Engineer: The target is an anti-sigma factor antagonist from Pseudomonadota: MNLPTREQAGVLIVSVSGRIDHNASEEFTKALEPLLDRCAKGCPALLLDFSGVDYISSAGLRVLMLASRRSKVQQGVFAIAALQPMVQEVFAISRFNLIVPCYISVDAACRVIGA

The starting nanobody is: QVQLVESGGGLVQAGGSLRLSCAASGRTSSILIMAWFRRAPGKEREFVAAISWSSGRTYYTDSVKGRFTISRDHAKNTVSLQMNSLRPEDTAVYYCAALYVPTRTGRLVMSWGQGTRVTVSA

Backbone model:
């Protein structure tokens, strides 16, 4: 799984796309690991741009939950932005937005979590 | 902010029906999803049903499929849960929830009602 990155307003933005189903979840975990290594106190916030994600399974949500927990241990900032409607429904059902900050857009997130 | 008020709970015999209603007020134009959750005695709050505010797409937990129907009324800013063929295991406090976006920050937030009690007797 390829996760293109860019920086904006002191935020490391990671583009995620496609379906994050059971089969993709291990690849997603491995692709996120080096980015999470740098999600720590005094480091840029890590923002996942979900604008290209059209599906996420319970396995995919677990990857995000573990990533959020790791970022908190490291005192980093981890957030998600630009959920498509179907993914919004999954997040609401699971109450995932209570675990990880979610923003309607990348720009909205950067205004809050940027430097 | 979005405020939510549930109504329609009560005591009913197994096999009976109830209709729950939830009225939303405040910044209702920013609502994305309305949902029902429930908490049975001694258990964690669990998902029951959800409806996308704009598209009307619905989701149900497996144990209520075919018995419960969620619906929305945009004009009244209400969501309803029609509960048919009720069973004793449906006994719980039912909570209305809304996922919405406050104008200022763009952060997705969830609001909750106070809950309405449903008791299904054997």
């Amino acid at each position: 799984m390829n996760l293109p990155t860019r920086e904006q307003a002191g935020v490391l933005i990671v583009s995620v796309s496609g379906r994050i189903d059971h089969n993709a979840s291990e690849e997603f975990t491995k692709a996120l690991e080096p980015l999470l290594d740098r999600c720590a106190k005094g480091c840029p916030a890590l923002l996942l741009d979900f604008s290209g994600v059209d599906y996420i399974s319970s396995a995919g949500l677990r990857v995000l939950m573990l990533a959020s927990r790791r970022s908190k241990v490291q005192q980093g900032v981890f957030a998600i932005a630009a959920l498509q409607p179907m993914v919004q429904e999954v997040f609401a059902i699971s109450r995932f937005n209570l675990i990880v900050p979610c923003y309607i857009s990348v720009d909205a997130a950067c205004r809050v979590i940027g430097a | 902010q979005v405020q939510l008020v549930e109504s329609g709970g009560g005591l009913v015999q197994a096999g009976g029906s109830l209709r729950l209603s939830c009225a939303a007020s405040g910044r209702t134009s920013s609502i994305l999803i309305m949902a029902w959750f429930r908490r049975a005695p001694g258990k964690e709050r669990e998902f029951v049903a959800a409806i996308s505010w704009s598209s009307g797409r619905t989701y149900y937990t497996d144990s209520v499929k075919g018995r419960f129907t969620i619906s929305r009324d945009h004009a009244k800013n209400t969501v309803s849960l029609q509960m048919n063929s009720l069973r004793p295991e449906d006994t719980a406090v039912y909570y209305c929830a809304a996922l919405y976006v406050p104008t200022r920050t763009g952060r997705l937030v969830m609001s909750w009602g106070q809950g309405t009690r449903v008791t299904v007797s054997a």

Analyst: Every structure and binding effect described here is computed, not measured.

Engineer: What does L99I do in the binder's CDR3?

Analyst: Predicted affinity falls sharply. Leucine touches target A92 and N97, whereas isoleucine keeps only A92, and binder M110 loses its A92 contact. Branching nearer the backbone probably fits this spot less well.

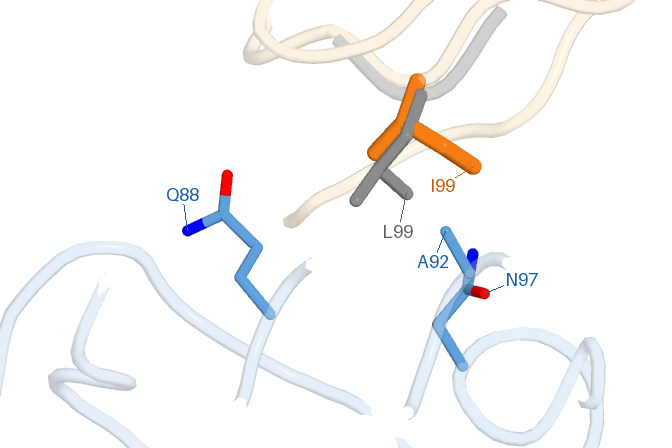
L99I beside target Q88, A92 and N97, with the old side chain gray, the new one orange and target residues blue. Only one of the repeated predictions is pictured each time, with dashes for its possible hydrogen bonds; only those that persist from model to model count as bonds in the text.

Engineer: What about Y59N+L99S+T105I?

Analyst: The modelled interface deteriorates badly. In the starting binder, Y59 hydrogen-bonds to target E89 and lies against I93, L99 meets A92 and N97, and T105 only grazes the target. The variant has no reliable placement, so the damage cannot be traced to one replacement.

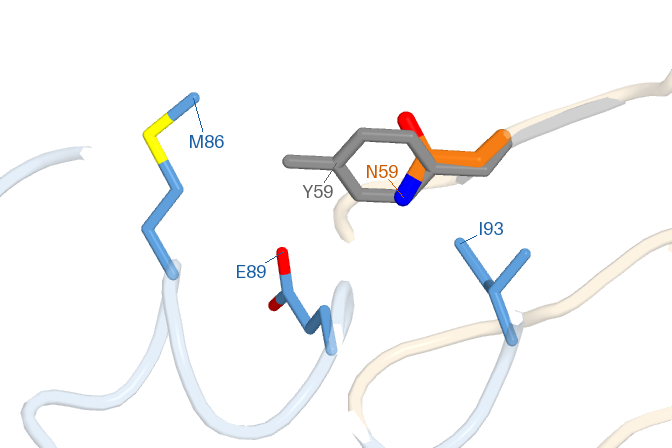
Y59N, overlaid on the starting pose, near target M86, E89 and I93.

Engineer: And Y100R+R107Q+V109Y, all in CDR3?

Analyst: That is predicted to be strongly deleterious. Binder R107 rests against target P101 and Y103, while glutamine retains only Y103. Binder position 100 still lacks a persistent contact, and 109 still just brushes target N97. Losing P101 may matter, but this variant doesn't isolate it.

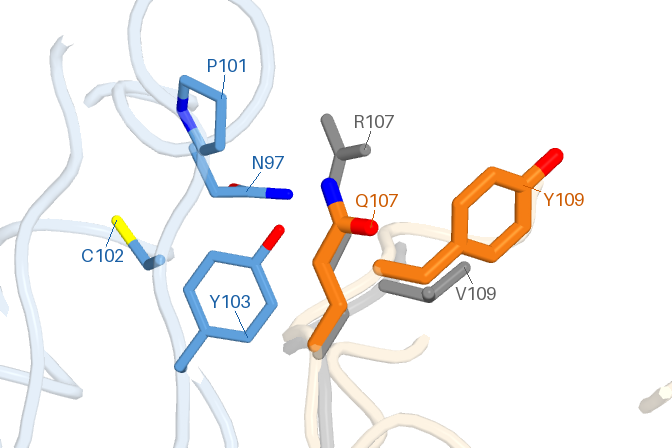
R107Q and V109Y with target N97, P101, C102 and Y103.

Engineer: How does S52K fare in CDR2?

Analyst: It is expected to reduce affinity greatly. Serine sits at the edge of target E89, and with lysine no dependable pose emerges. Despite its complementary charge, the long side chain may not have room.

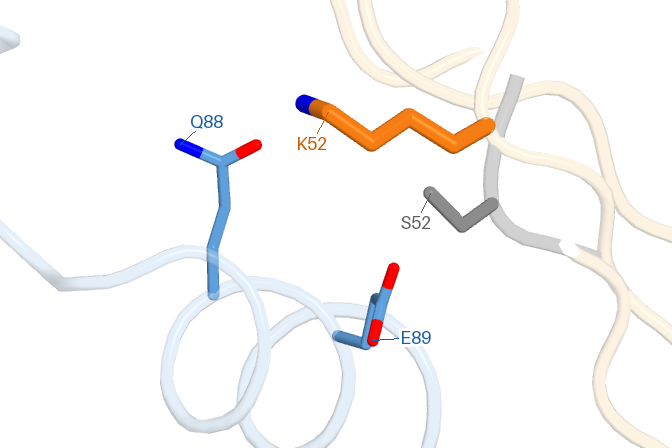
S52K near target Q88 and E89.

Engineer: What happens with L99F?

Analyst: Predicted affinity rises sharply, making this variant the current lead. Phenylalanine keeps leucine's contacts with target A92 and N97 and adds Q88, while binder M110 gains target R95. The broad ring plausibly covers more of the helix, where the small A92 leaves space.

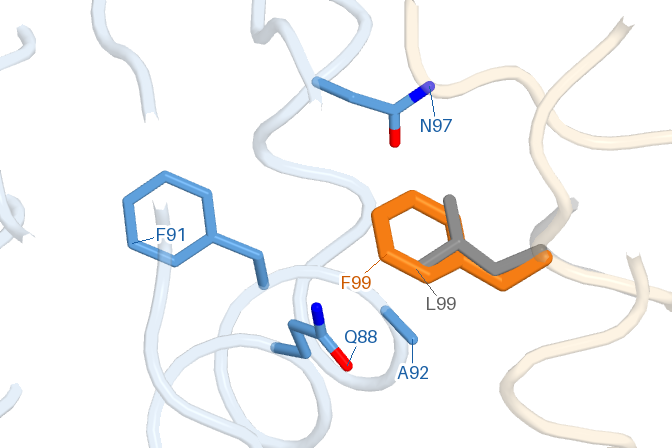
L99F with target Q88, F91, A92 and N97.

Engineer: On that background, what does L108S do in CDR3?

Analyst: The modelled interface deteriorates. Serine preserves the backbone pairing with target C102 and adds a hydrogen bond to that backbone, but gives up leucine's packing against C102 and I104. The polar bond apparently cannot replace the nonpolar contact.

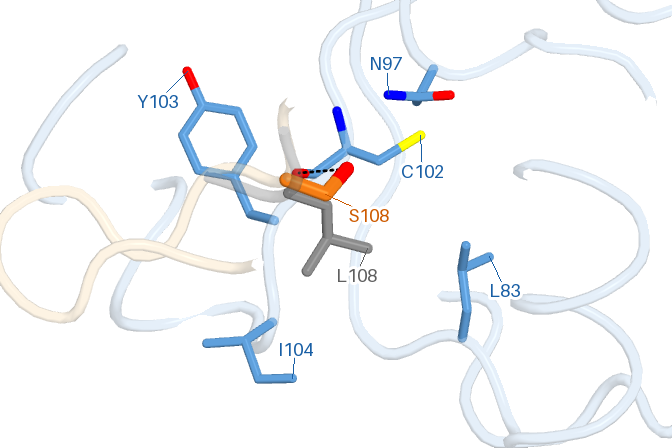
L108S among target L83, C102, Y103 and I104.

Engineer: And F99S?

Analyst: It is predicted to be highly deleterious. The ring that covered target Q88, A92 and N97 is gone, and the binder's position becomes uncertain. Serine is probably too small and polar for this site.

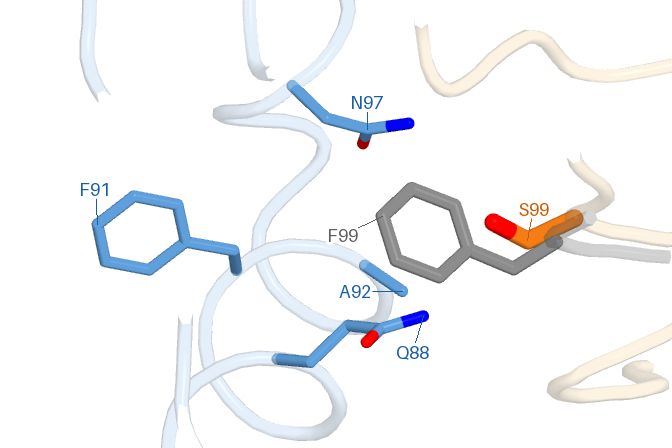
F99S beside target Q88, F91, A92 and N97.

Engineer: What comes of I33R+Y59R+F99S?

Analyst: Predicted affinity falls steeply. In the current lead, CDR1 residue I33 contacts target Q88, E89 and A92, and binder Y59 and F99 lie on the same helix. No trustworthy pose remains. F99S is very damaging alone, so the arginines' share is unknown.

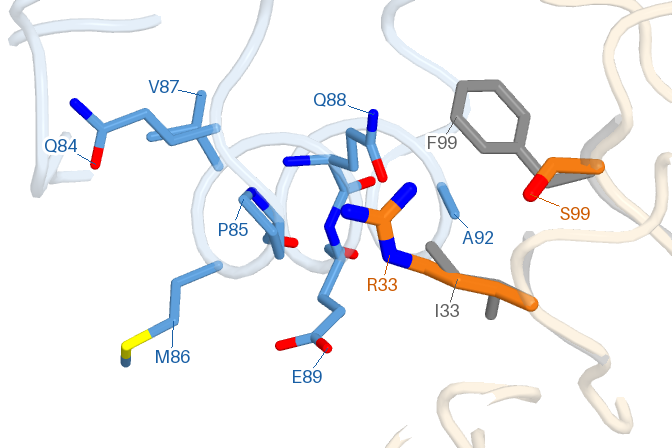
I33R and F99S, superimposed on the current lead's pose, near target Q88, E89 and A92.

Engineer: How about R57L+Y59F+L108I?

Analyst: This set is expected to reduce affinity. Target E89 loses its salt bridge to binder R57 and its hydrogen bond to Y59, although both new residues touch target M86 and E89. Binder I108 keeps the backbone bond to target C102 but misses I104. Either the polar or the packing losses could be responsible.

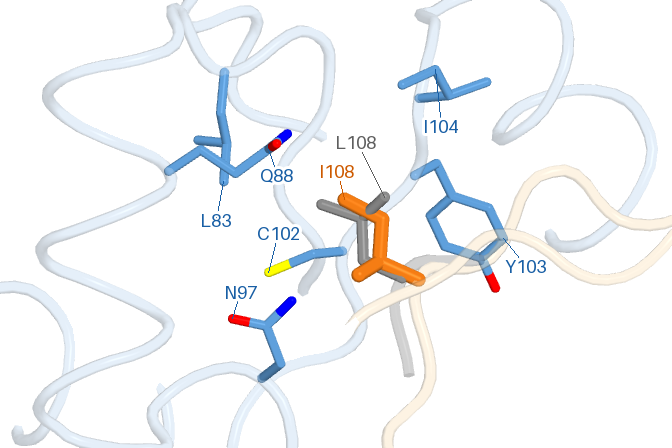
L108I with target L83, C102, Y103 and I104.

Engineer: What about G106Y+R107F+L108I?

Analyst: The modelled interface deteriorates severely. This CDR3 stretch normally runs alongside the target, with backbone hydrogen bonds from binder G106 to target I104 and from binder L108 to target C102. Replacing glycine might distort that pairing, but the variant's pose is too uncertain to tell.

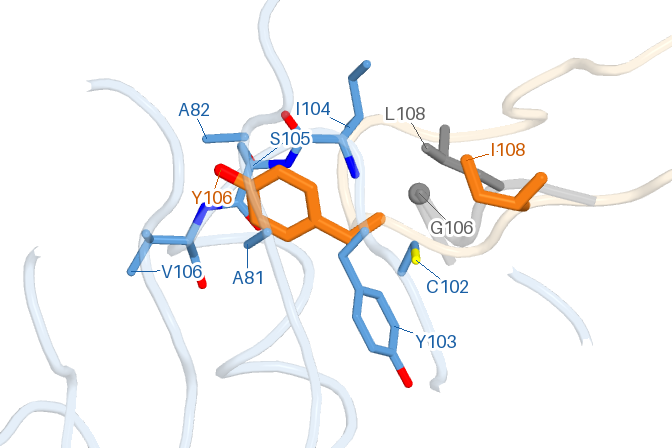
G106Y and L108I, overlaid on the current lead's pose, near target C102, Y103 and I104.

Engineer: And I33P+L108K+V109Y?

Analyst: Predicted affinity falls a long way, and no clear binding arrangement is found. Proline restricts the backbone where binder I33 met the target helix, and lysine brings charge where L108 met target C102 and I104. Binder V109 only skimmed target N97. The separate effects are unresolved.

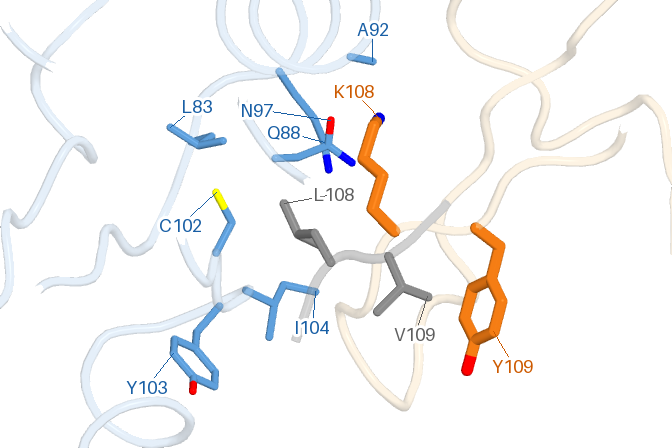
L108K and V109Y near target N97, C102, Y103 and I104.

Engineer: What does R107Y do alone?

Analyst: It is predicted to be strongly deleterious. Arginine lies along target P101 and Y103, whereas the tyrosine variant cannot be placed reliably. A long, flexible, charged side chain may suit that surface better than a rigid ring or the shorter glutamine.

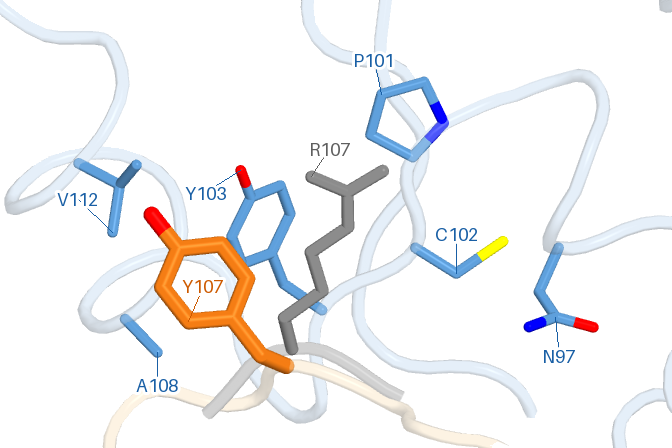
R107Y, superimposed on the current lead's pose, near target P101, C102 and Y103.

Engineer: How does Y100H fare?

Analyst: The modelled interface improves, and Y100H joins L99F in the current lead. Neither side chain touches the target consistently, and binder M110 loses target R95, so the contacts don't explain the gain.

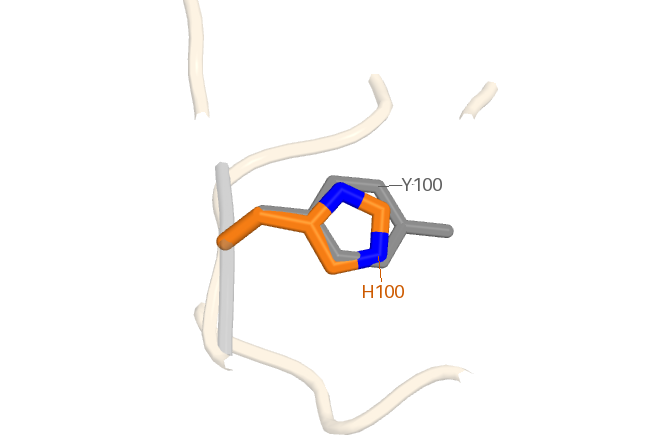
Y100H, with no target residue close enough to draw.

Engineer: What about Y59L in CDR2?

Analyst: That replacement is predicted to be neutral, so the current lead stands. Leucine gives up tyrosine's hydrogen bond to target E89 but still sits against E89 and I93. Packing seems to matter more here than that bond.

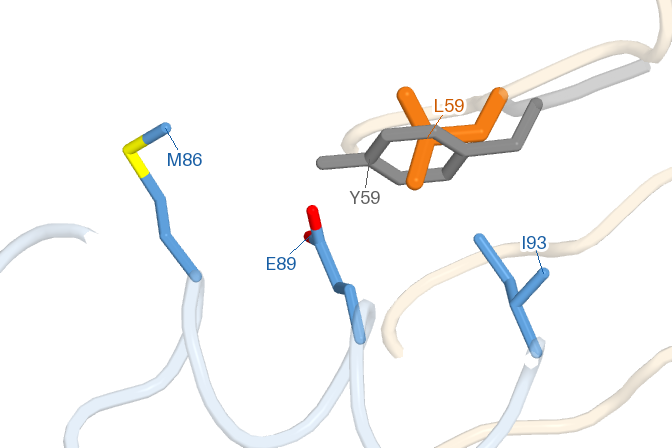
Y59L beside target M86, E89 and I93.

Engineer: And F99V?

Analyst: It is expected to reduce affinity substantially. In the current lead, the ring spans target Q88, F91, A92 and N97, while valine reaches only A92. As with isoleucine, insufficient reach is the likely problem.

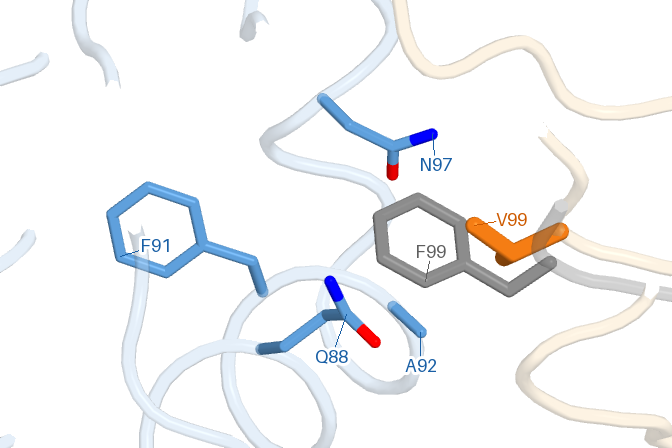
F99V with target Q88, F91, A92 and N97.

Engineer: What happens with S52A+Y59H+P102D?

Analyst: Predicted affinity rises, and all three replacements enter the current lead. Binder A52 trades serine's hydrogen bond to target E89 for packing, while H59 retains tyrosine's bond to E89 and its contacts with E89 and I93. Binder D102, like the proline, makes no lasting contact. Binder L108 gains a backbone hydrogen bond to target N97 and contact with Y103. No single replacement can take the credit.

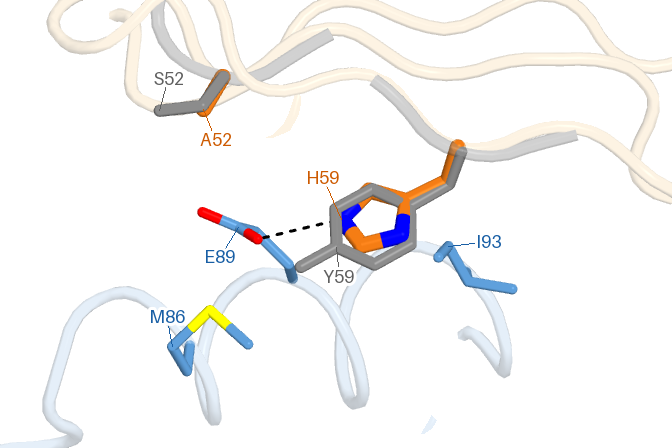
S52A and Y59H near target M86, E89 and I93.

Engineer: Which design comes out best overall?

Analyst: The one carrying S52A+Y59H+L99F+Y100H+P102D, with a confidently modelled interface and predicted affinity far above the start: QVQLVESGGGLVQAGGSLRLSCAASGRTSSILIMAWFRRAPGKEREFVAAIAWSSGRTHYTDSVKGRFTISRDHAKNTVSLQMNSLRPEDTAVYYCAAFHVDTRTGRLVMSWGQGTRVTVSA

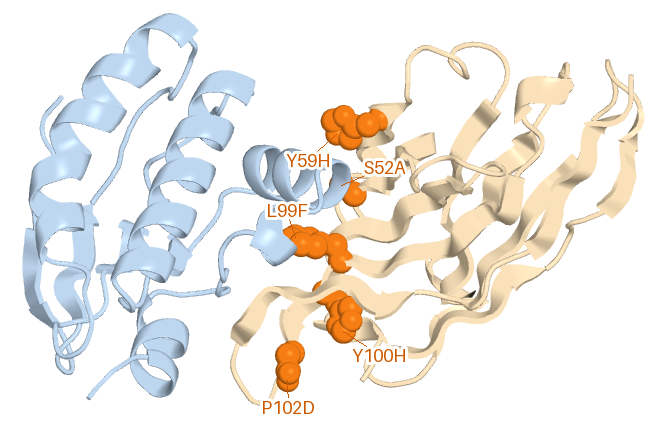
The final complex, with the target pale blue, the binder pale orange and side chains that differ from the start as orange spheres.

Engineer: What does this target want from a binder?

Analyst: The predictions favor covering two surfaces. On the target helix around Q88, E89, A92 and I93, the clearest preference is a large aromatic ring at binder position 99. Around it, the favored binder has nonpolar I33, a small residue at 52, R57 pairing with target E89, and a side chain at 59 that reaches target E89 and I93. Framework F47 also meets target I93, while framework F37 and W112 meet target R95.

Along the target loop from P101 to I104, they favor keeping binder G106, R107 and L108, which supply backbone pairing and close packing. They also favor histidine over tyrosine at binder 100, for unclear reasons. They disfavor small or beta-branched residues at 99, lysine at 52, tyrosine at 107, and trading leucine's packing at 108 for a hydrogen bond.